Mutating an antibody Fv against a DprA winged helix domain

The target is a DprA winged helix domain-containing protein from Mycobacterium sp. 1245111.1.

Target sequence: MAGSRRTGCAKQGEPMSTSANGDELGAQVLNLLQAKDQPLGSILRALAAQGVSRAVASNTIDTLIHQGRIVVTDQRRVQLVRNQPAEAAG

Starting Fv, with heavy (HC) and light (LC) chains each numbered sequentially: VH: QVHLVQSGAEVKEPGSSVTVSCKASGGNFRTAIISWVRQAPGQGLEWMGGIDLLSGMTTSAQRFQGRVTFTADESTTTVYMDLSSLRSDDTAVYYCARALELTWREYLRNPLSGFASWGQGTLVTVSS VL: EIVMTQSPATLSLSSGERATLSCRASRSVNNRLAWYQQKPGQAPRLLIYDASKRATGFSARFAGSGSGTEFTLTISSLQSEDSAIYYCQQLEDDDSLTFGQGTKVEIK

Predicted structure:
């Protein structure tokens, strides 16, 4: 089994605020998930790097969950919901 | 319960580097947030930075930027702090500490509430 | 960074008395404040989180209160095992999780 140490990515602050509404932020989150599920922390840090407050980021995630577009697993991974196999289970 | 066991005491020359390890057992390593805190003899606690293992992101206190690196090895459930360019005022006990375990909804709202589990500390002495 | 200031530096009281420890932040930290107890030769122990929630293993004699910039730790009936240094820490600015300088509690 791999015993290699993993270097963490340094946190970066985004000095330029981005002015985006909830629909644009929701689309950005969904875009981040296109290739694979992501850790919840990675999604939140990506939004923070764009100047999105924790409150706005949280509301964006909650909205997407309410809309049935994503789920958050017990391991705190965010996954796209695929409508073909029925509604997502939380 | 969560337990953190640190590597042993070190005596170092000025200008050298040190690595302190912190092996975690119990809890879920993949979602851990680990900070490093040091305490010079007879002095208070100083936060150095840490690593959020869920996201892979690190943060370093400004005064240590450029000198400190945080890494992790999931296969051994161990985190590491590397501090370079040591000088005599780096003499301290170095602690690793794990953040209080949160539900994902608590984490979503606020990722940190406090550090619930602490290693035993590692004395690093930098000779003058 | 957010500066955390604790007072008094030392609090010397008799067993059974009420201890009141103060922690002030240089700017608002909302409720993102923890208290730790550290006894000689030991690592700190988490005592209070989110300003007012008591950690497992501490009796109801310990109570945290406050929000914004002013926080208080109260020990309602001081016992000999409560002799320790107490630190506050803010967790609002996750780029800099600063500690106060500590309050030493002594039993006369």
């Amino acid at each position: 089994m791999a015993g290699s140490r993993r270097t963490g990515c340094a946190k970066q602050g985004e000095p330029m605020s981005t002015s985006a509404n909830g629909d644009e932020l929701g689309a950005q989150v969904l875009n981040l998930l296109q290739a694979k599920d992501q850790p919840l922390g990675s999604i939140l840090r990506a939004l923070a790097a764009q100047g999105v407050s924790r409150a706005v980021a949280s509301n964006t995630i909650d909205t997407l969950i309410h809309q049935g577009r994503i789920v958050v697993t017990d391991q705190r991974r965010v996954q796209l919901v695929r409508n073909q196999p029925a509604e997502a289970a939380g | 319960q969560v337990h953190l066991v640190q590597s042993g005491a070190e005596v170092k020359e000025p200008g050298s580097s040190v690595t302190v390890s912190c092996k975690a057992s119990g809890g879920n390593f993949r979602t851990a947030i680990i900070s490093w805190v040091r305490q010079a003899p007879g002095q208070g606690l100083e936060w150095m930075g840490g690593i959020d293992l869920l996201s892979g992101m690190t943060t370093s206190a400004q005064r240590f930027q450029g000198r400190v690196t945080f890494t992790a090895d999931e296969s051994t459930t161990t985190v590491y702090m590397d501090l370079s360019s040591l000088r005599s005022d780096d003499t301290a006990v170095y602690y690793c500490a794990r953040a209080l375990e949160l539900t994902w909804r608590e984490y979503l709202r606020n990722p940190l509430s406090g550090f619930a589990s602490w290693g035993q500390g590692t004395l690093v002495t930098v000779s003058s | 960074e957010i500066v955390m200031t604790q007072s008094p530096a030392t609090l010397s009281l008799s067993s059974g008395e009420r201890a009141t420890l103060s922690c002030r932040a240089s700017r608002s930290v909302n409720n993102r404040l923890a208290w730790y107890q550290q006894k000689p030769g030991q690592a700190p122990r988490l005592l209070i989180y989110d300003a007012s929630k008591r950690a497992t293993g501490f009796s109801a004699r310990f109570a945290g209160s406050g929000s914004g910039t002013e926080f208080t730790l109260t020990i309602s009936s001081l016992q000999s095992e409560d002799s320790a240094i107490y630190y506050c820490q803010q967790l609002e600015d996750d780029d800099s999780l600063t500690f106060g300088q500590g309050t030493k509690v002594e039993i006369k």

Every structure and binding effect described here is a computational prediction, not a measurement.

1. Q: What does HC T58S, in CDR-H2, do? A: It ranks level with the starting design, which remains the baseline. Threonine lies against target G8 and hydrogen-bonds to C9, A10 and K11, while serine keeps no lasting contact. This attachment to the target's N-terminal stretch appears dispensable.

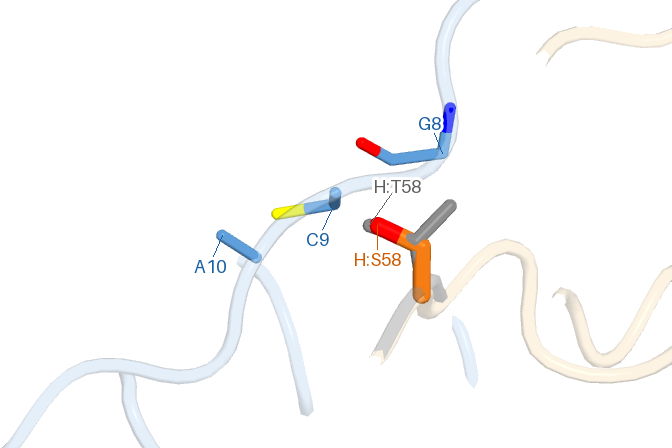
HC T58S near target G8, C9 and A10, with the old side chain gray, the new one orange and target residues blue. These views use one predicted model apiece and draw its polar contacts as dashes; some don't hold up in repeat predictions, and the text doesn't count them.

2. Q: How does HC L112Y, in CDR-H3, fare? A: Predicted affinity rises, and this becomes the baseline. Neither side chain holds a contact with the target, and HC T31 loses touch with target R76, so the contacts do not explain the gain.

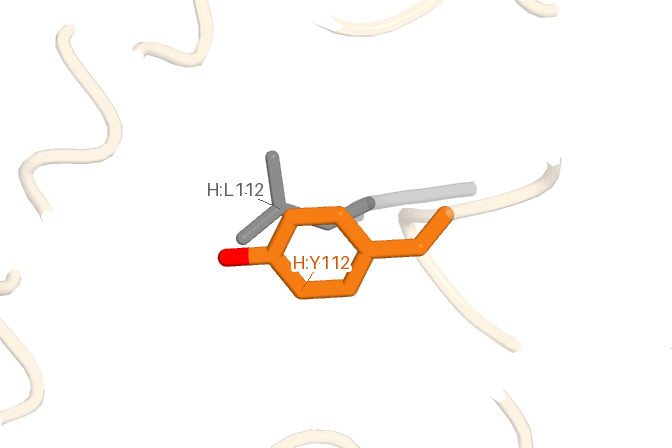
HC L112Y, with no target residue near enough to draw.

3. Q: What follows from HC L54D in CDR-H2 with HC P111F in CDR-H3? A: The variant ranks better, and both mutations are kept. Position 54 trades contacts with target G41 and R45 for R76. Proline reached only target R54, whereas phenylalanine also covers L44 and R45. An acid and an aromatic ring both plausibly suit this arginine-rich surface, but their contributions cannot be separated.

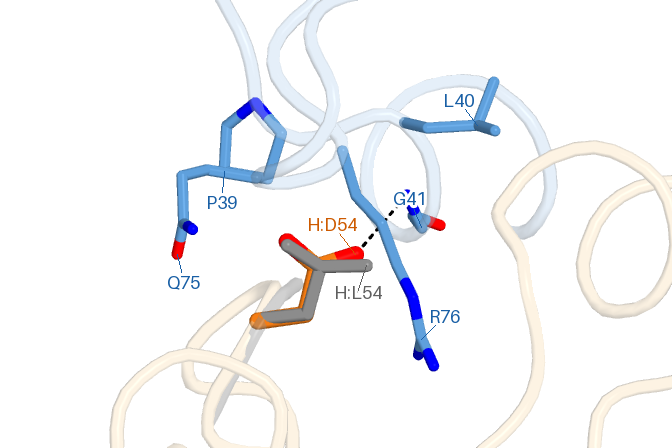
HC L54D with target P39, L40, G41, Q75 and R76.

4. Q: What happens with HC L108Q, in CDR-H3? A: Computed binding holds steady, and leucine stays. Leucine nestles among target L40, L44, S58 and I61. Glutamine gives up the two leucines but hydrogen-bonds to target S58 and D62, while HC R105 loses its salt bridge to D62. The new polar bonds may offset these losses.

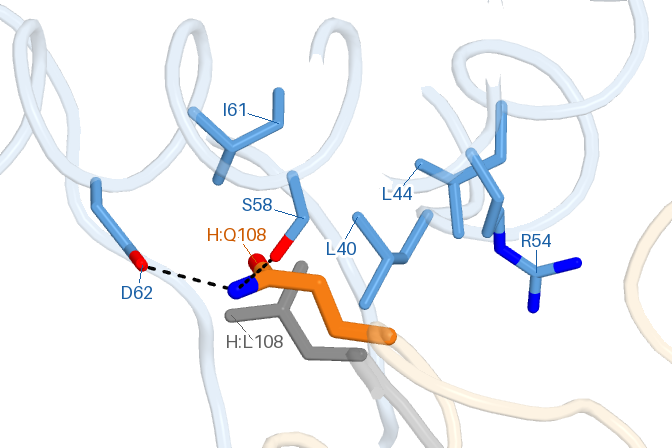
HC L108Q with target L40, L44, R54, S58, I61 and D62.

5. Q: And HC L108Y with its neighbor HC R109N? A: The pair scores far below the baseline and is dropped. Leucine filled a largely hydrophobic site, and arginine's backbone bonded to target R54. The variant cannot be placed reliably on the target. Tyrosine may be too bulky, though either mutation could be responsible.

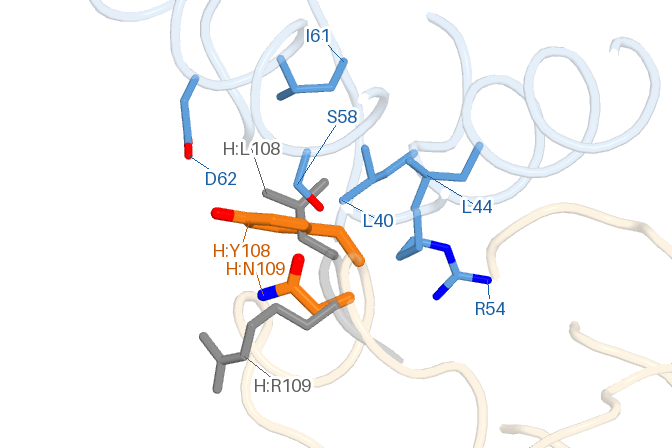
HC L108Y and R109N overlaid on the earlier pose, with target L40, L44, R54, S58, I61 and D62.

6. Q: What is the effect of HC M57G, in CDR-H2? A: The predicted effect is positive, giving a new baseline. Methionine rested against target R45, which glycine only grazes, and HC D52 now comes up against that arginine. Removing the side chain may let the acid approach more closely.

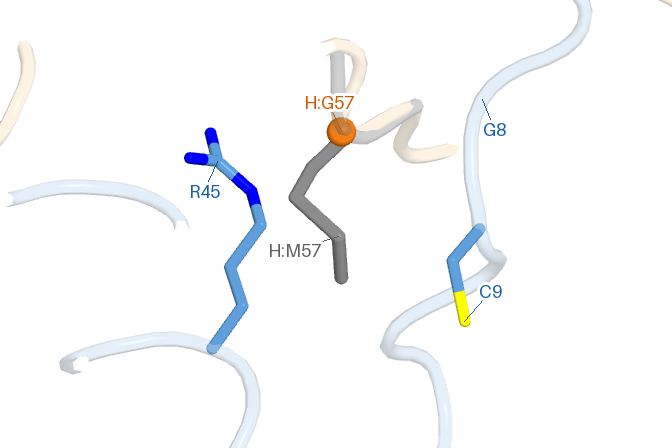
HC M57G with target G8, C9 and R45.

7. Q: How does HC D54M compare? A: It ranks about equal, so aspartate stays. Aspartate touches target P39 and forms a salt bridge with R77, while methionine lies along P39, Q75 and R77. Nonpolar contact can apparently stand in for the charge pair.

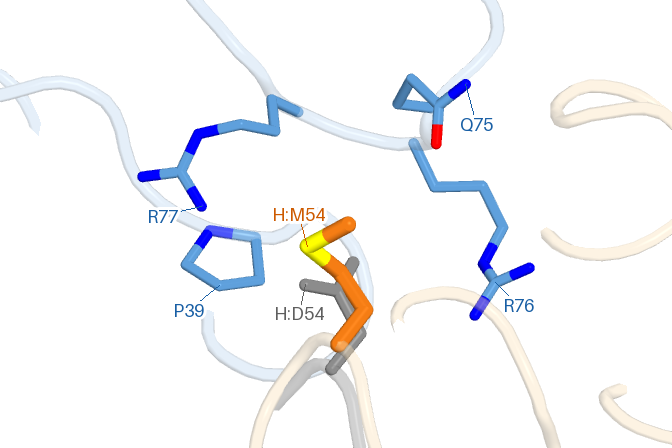
HC D54M with target P39, Q75, R76 and R77.

8. Q: What about HC D54N? A: Predicted affinity falls, and the mutation is discarded. Asparagine replaces the bridge to target R77 with hydrogen bonds to the backbone of G41 and R76, and HC W104 loses contact with R76. It may fall short because it offers neither aspartate's charge nor methionine's nonpolar reach.

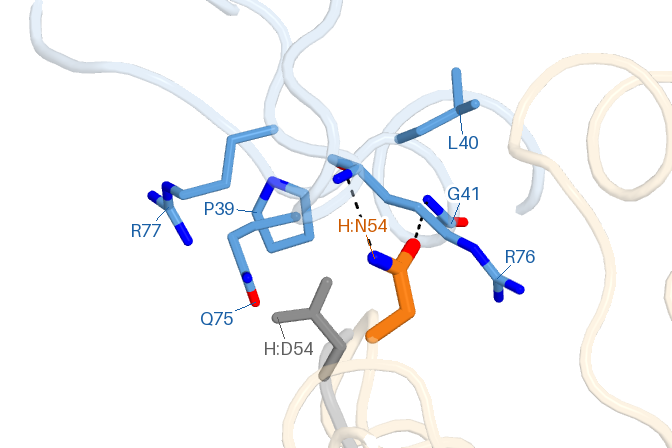
HC D54N with target P39, L40, G41, Q75, R76 and R77.

9. Q: What does HC I33T, in CDR-H1, change? A: Computed binding is essentially unchanged, as is the baseline. The Fv repositions, but both side chains merely brush target R76, suggesting that this position contributes little.

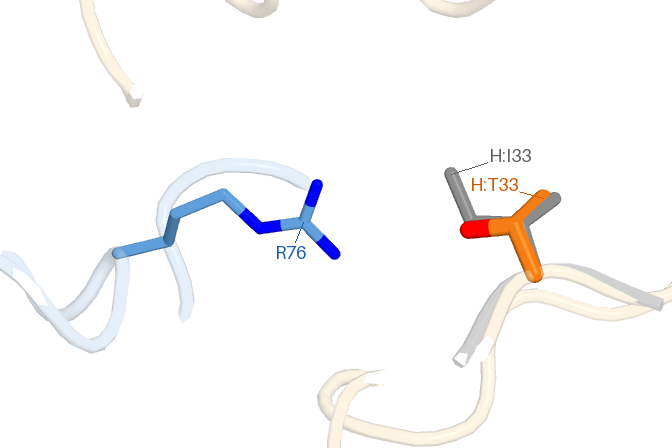
HC I33T with target R76.

10. Q: How does HC G57E fare? A: It ranks worse, and glycine stays. Glutamate leans against target R45 more than glycine does, yet forms no salt bridge. An opposite charge nearby evidently need not help.

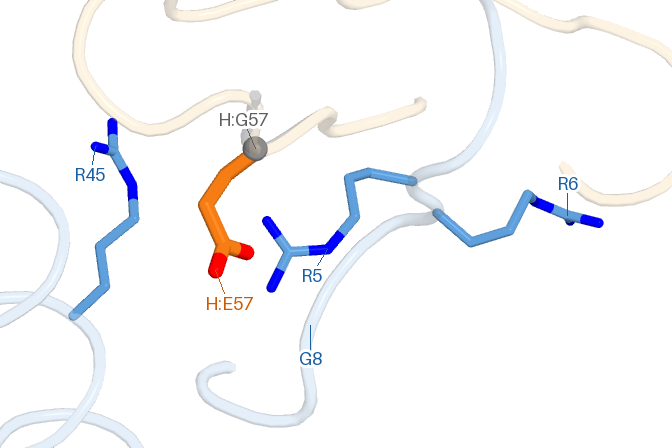
HC G57E with target R5, R6, G8 and R45.

11. Q: What comes of HC R30L in CDR-H1 with HC G57N? A: The predicted effect is neutral, and neither is kept. Leucine gives up a hydrogen bond to the target Q75 backbone but removes a positive charge near R77. Asparagine meets target R45, while HC D52 loses close contact with it as the Fv moves. Gains and costs may cancel.

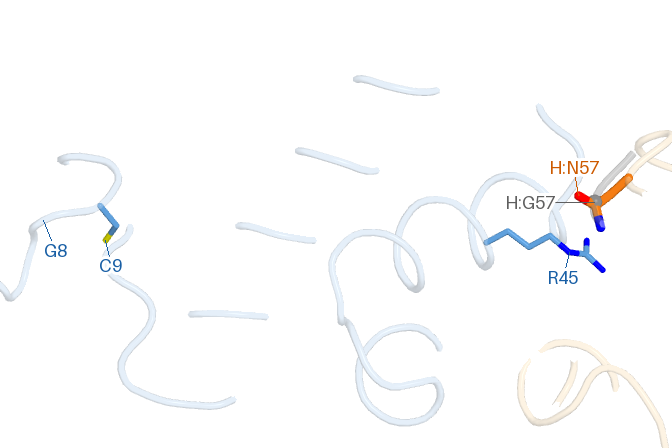
HC G57N with target G8, C9 and R45.

12. Q: What does HC D52N, in CDR-H2, do? A: Computed binding goes down sharply, so aspartate stays. Its salt bridge with target R45 disappears, asparagine finds no stable partner, and HC F111 also loses R45. Since the two side chains are similar in shape, the charge is probably what matters.

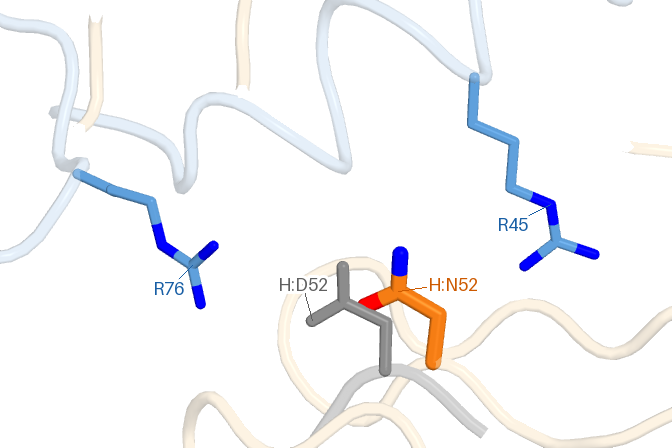
HC D52N with target R45 and R76.

13. Q: What about HC L53T in CDR-H2 with LC D95E in CDR-L3? A: The variant scores below the baseline and is set aside. Neither position engages the target before or after. The Fv reorients and HC D52 loses close contact with target R45, so the cost may be indirect.

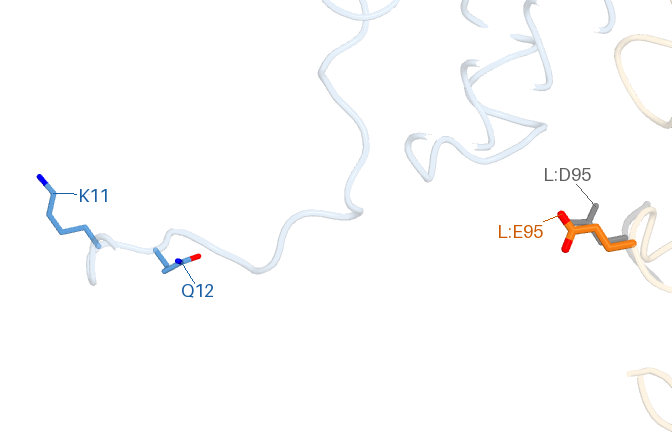
LC D95E with target K11 and Q12.

14. Q: How do HC T31R in CDR-H1 and HC S55D in CDR-H2 fare together? A: Predicted affinity rises, and both join the baseline. Position 31 exchanges a backbone hydrogen bond to target R76 for contact with Q75. At 55, serine's hydrogen bond to target R45 becomes a salt bridge, and aspartate also sits against P39 and G41 and bonds to the S42 backbone. The added charge pair is a plausible cause, but neither mutation is tested alone.

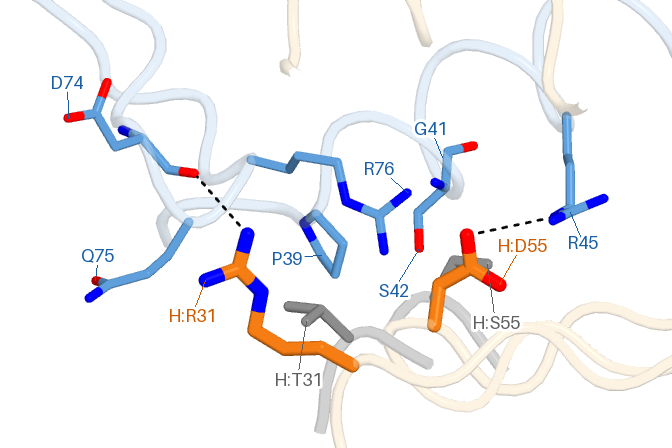
HC S55D and T31R with target P39, G41, S42, R45, D74, Q75 and R76.

15. Q: What happens with HC G57P and HC F111R? A: The pair ranks much worse and is dropped. Proline presses on target R45, and arginine replaces the ring's contacts with L44, R45 and R54 with a positive charge beside R54. The Fv shifts, breaking salt bridges from HC D52 and D54. Repulsion, a stiffened CDR-H2 or both could be responsible.

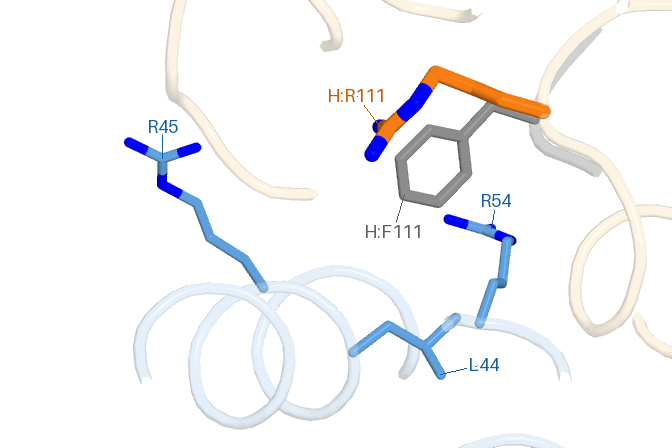
HC F111R with target L44, R45 and R54.

16. Q: What is the result of HC Y107S with HC L108N, in CDR-H3? A: The predicted effect is strongly negative, and the baseline stands. Tyrosine covered target L40, G41, L44 and R76, and leucine extended that cover to S58 and I61. No dependable bound structure emerges, probably because two small polar residues cannot fill this hydrophobic patch.

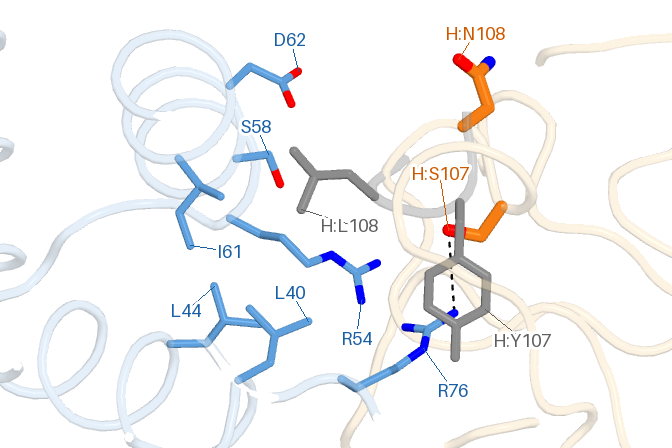
HC Y107S and L108N with target L40, L44, R54, S58, I61, D62 and R76.

17. Q: And HC L108G with HC F111L? A: Predicted affinity falls steeply, and neither is kept. Glycine retains only a backbone bond to target S58, and leucine at 111 reaches only R54. Both let go of target L44, and HC D54 loses its bridges to R76 and R77. The smaller residues probably leave the interface underfilled.

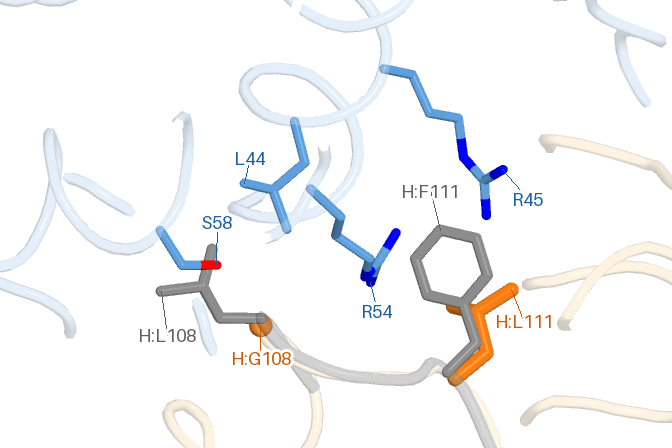
HC L108G and F111L with target L44, R45, R54 and S58.

18. Q: What follows from HC W104F with HC F111I, in CDR-H3? A: The variant scores well below the baseline and is discarded. Phenylalanine keeps tryptophan's contacts with target L40, I65 and V72 but misses R76, and isoleucine loses hold of L44, R45 and R54. The Fv moves, and HC D52 and D54 lose their bridges to R76. Either loss of aromatic surface could contribute.

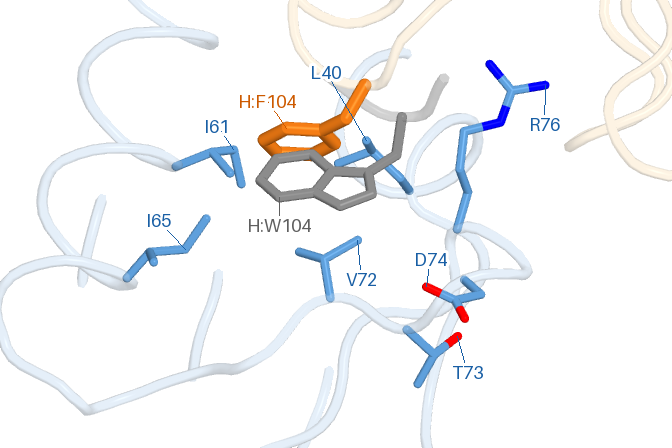
HC W104F with target L40, I61, I65, V72, T73, D74 and R76.

The best design is variant 14, carrying HC T31R, L54D, S55D, M57G, P111F and L112Y. It ranks far better than the start, with a confidently predicted interface.

Final sequence: VH: QVHLVQSGAEVKEPGSSVTVSCKASGGNFRRAIISWVRQAPGQGLEWMGGIDLDDGGTTSAQRFQGRVTFTADESTTTVYMDLSSLRSDDTAVYYCARALELTWREYLRNFYSGFASWGQGTLVTVSS VL: EIVMTQSPATLSLSSGERATLSCRASRSVNNRLAWYQQKPGQAPRLLIYDASKRATGFSARFAGSGSGTEFTLTISSLQSEDSAIYYCQQLEDDDSLTFGQGTKVEIK

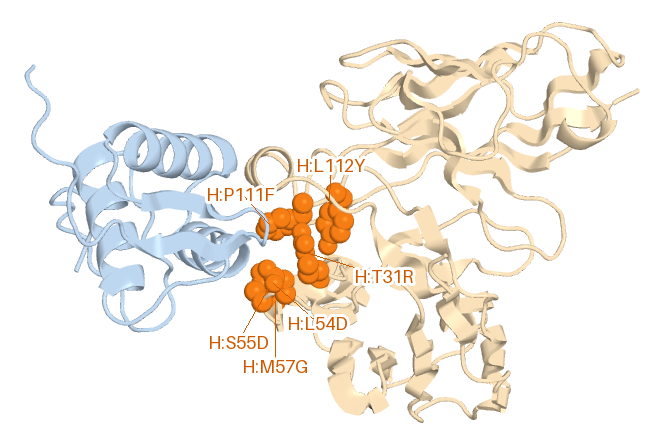
The final complex, with the target pale blue, the binder pale orange and side chains that differ from the start as orange spheres.

The predictions favor large hydrophobic CDR-H3 side chains over the target's helices: HC W104 against target L40, I65 and V72, HC Y107 and L108 against L40 and L44, and HC F111 across L44, R45 and R54. The evidence comes mostly from paired mutations, and HC 108 also tolerates glutamine, which can bond to target S58 and D62.

They also favor acids facing the target's arginines. HC D52, bridging target R45 and R76, is the clearest requirement. HC D55 pairs with target R45, HC D54 with R76 and R77, and LC D94 with R54, although methionine serves about as well at HC 54. Glycine is the best-supported choice at HC 57, and tyrosine is preferred at HC 112 for reasons the contacts leave open.

The predictions argue against asparagine at HC 52 or 54, methionine or glutamate at HC 57, and shrinking several CDR-H3 contact residues at once. Less certainly, they disfavor tyrosine at HC 108, proline at HC 57 and a positive charge at HC 111 beside target R54.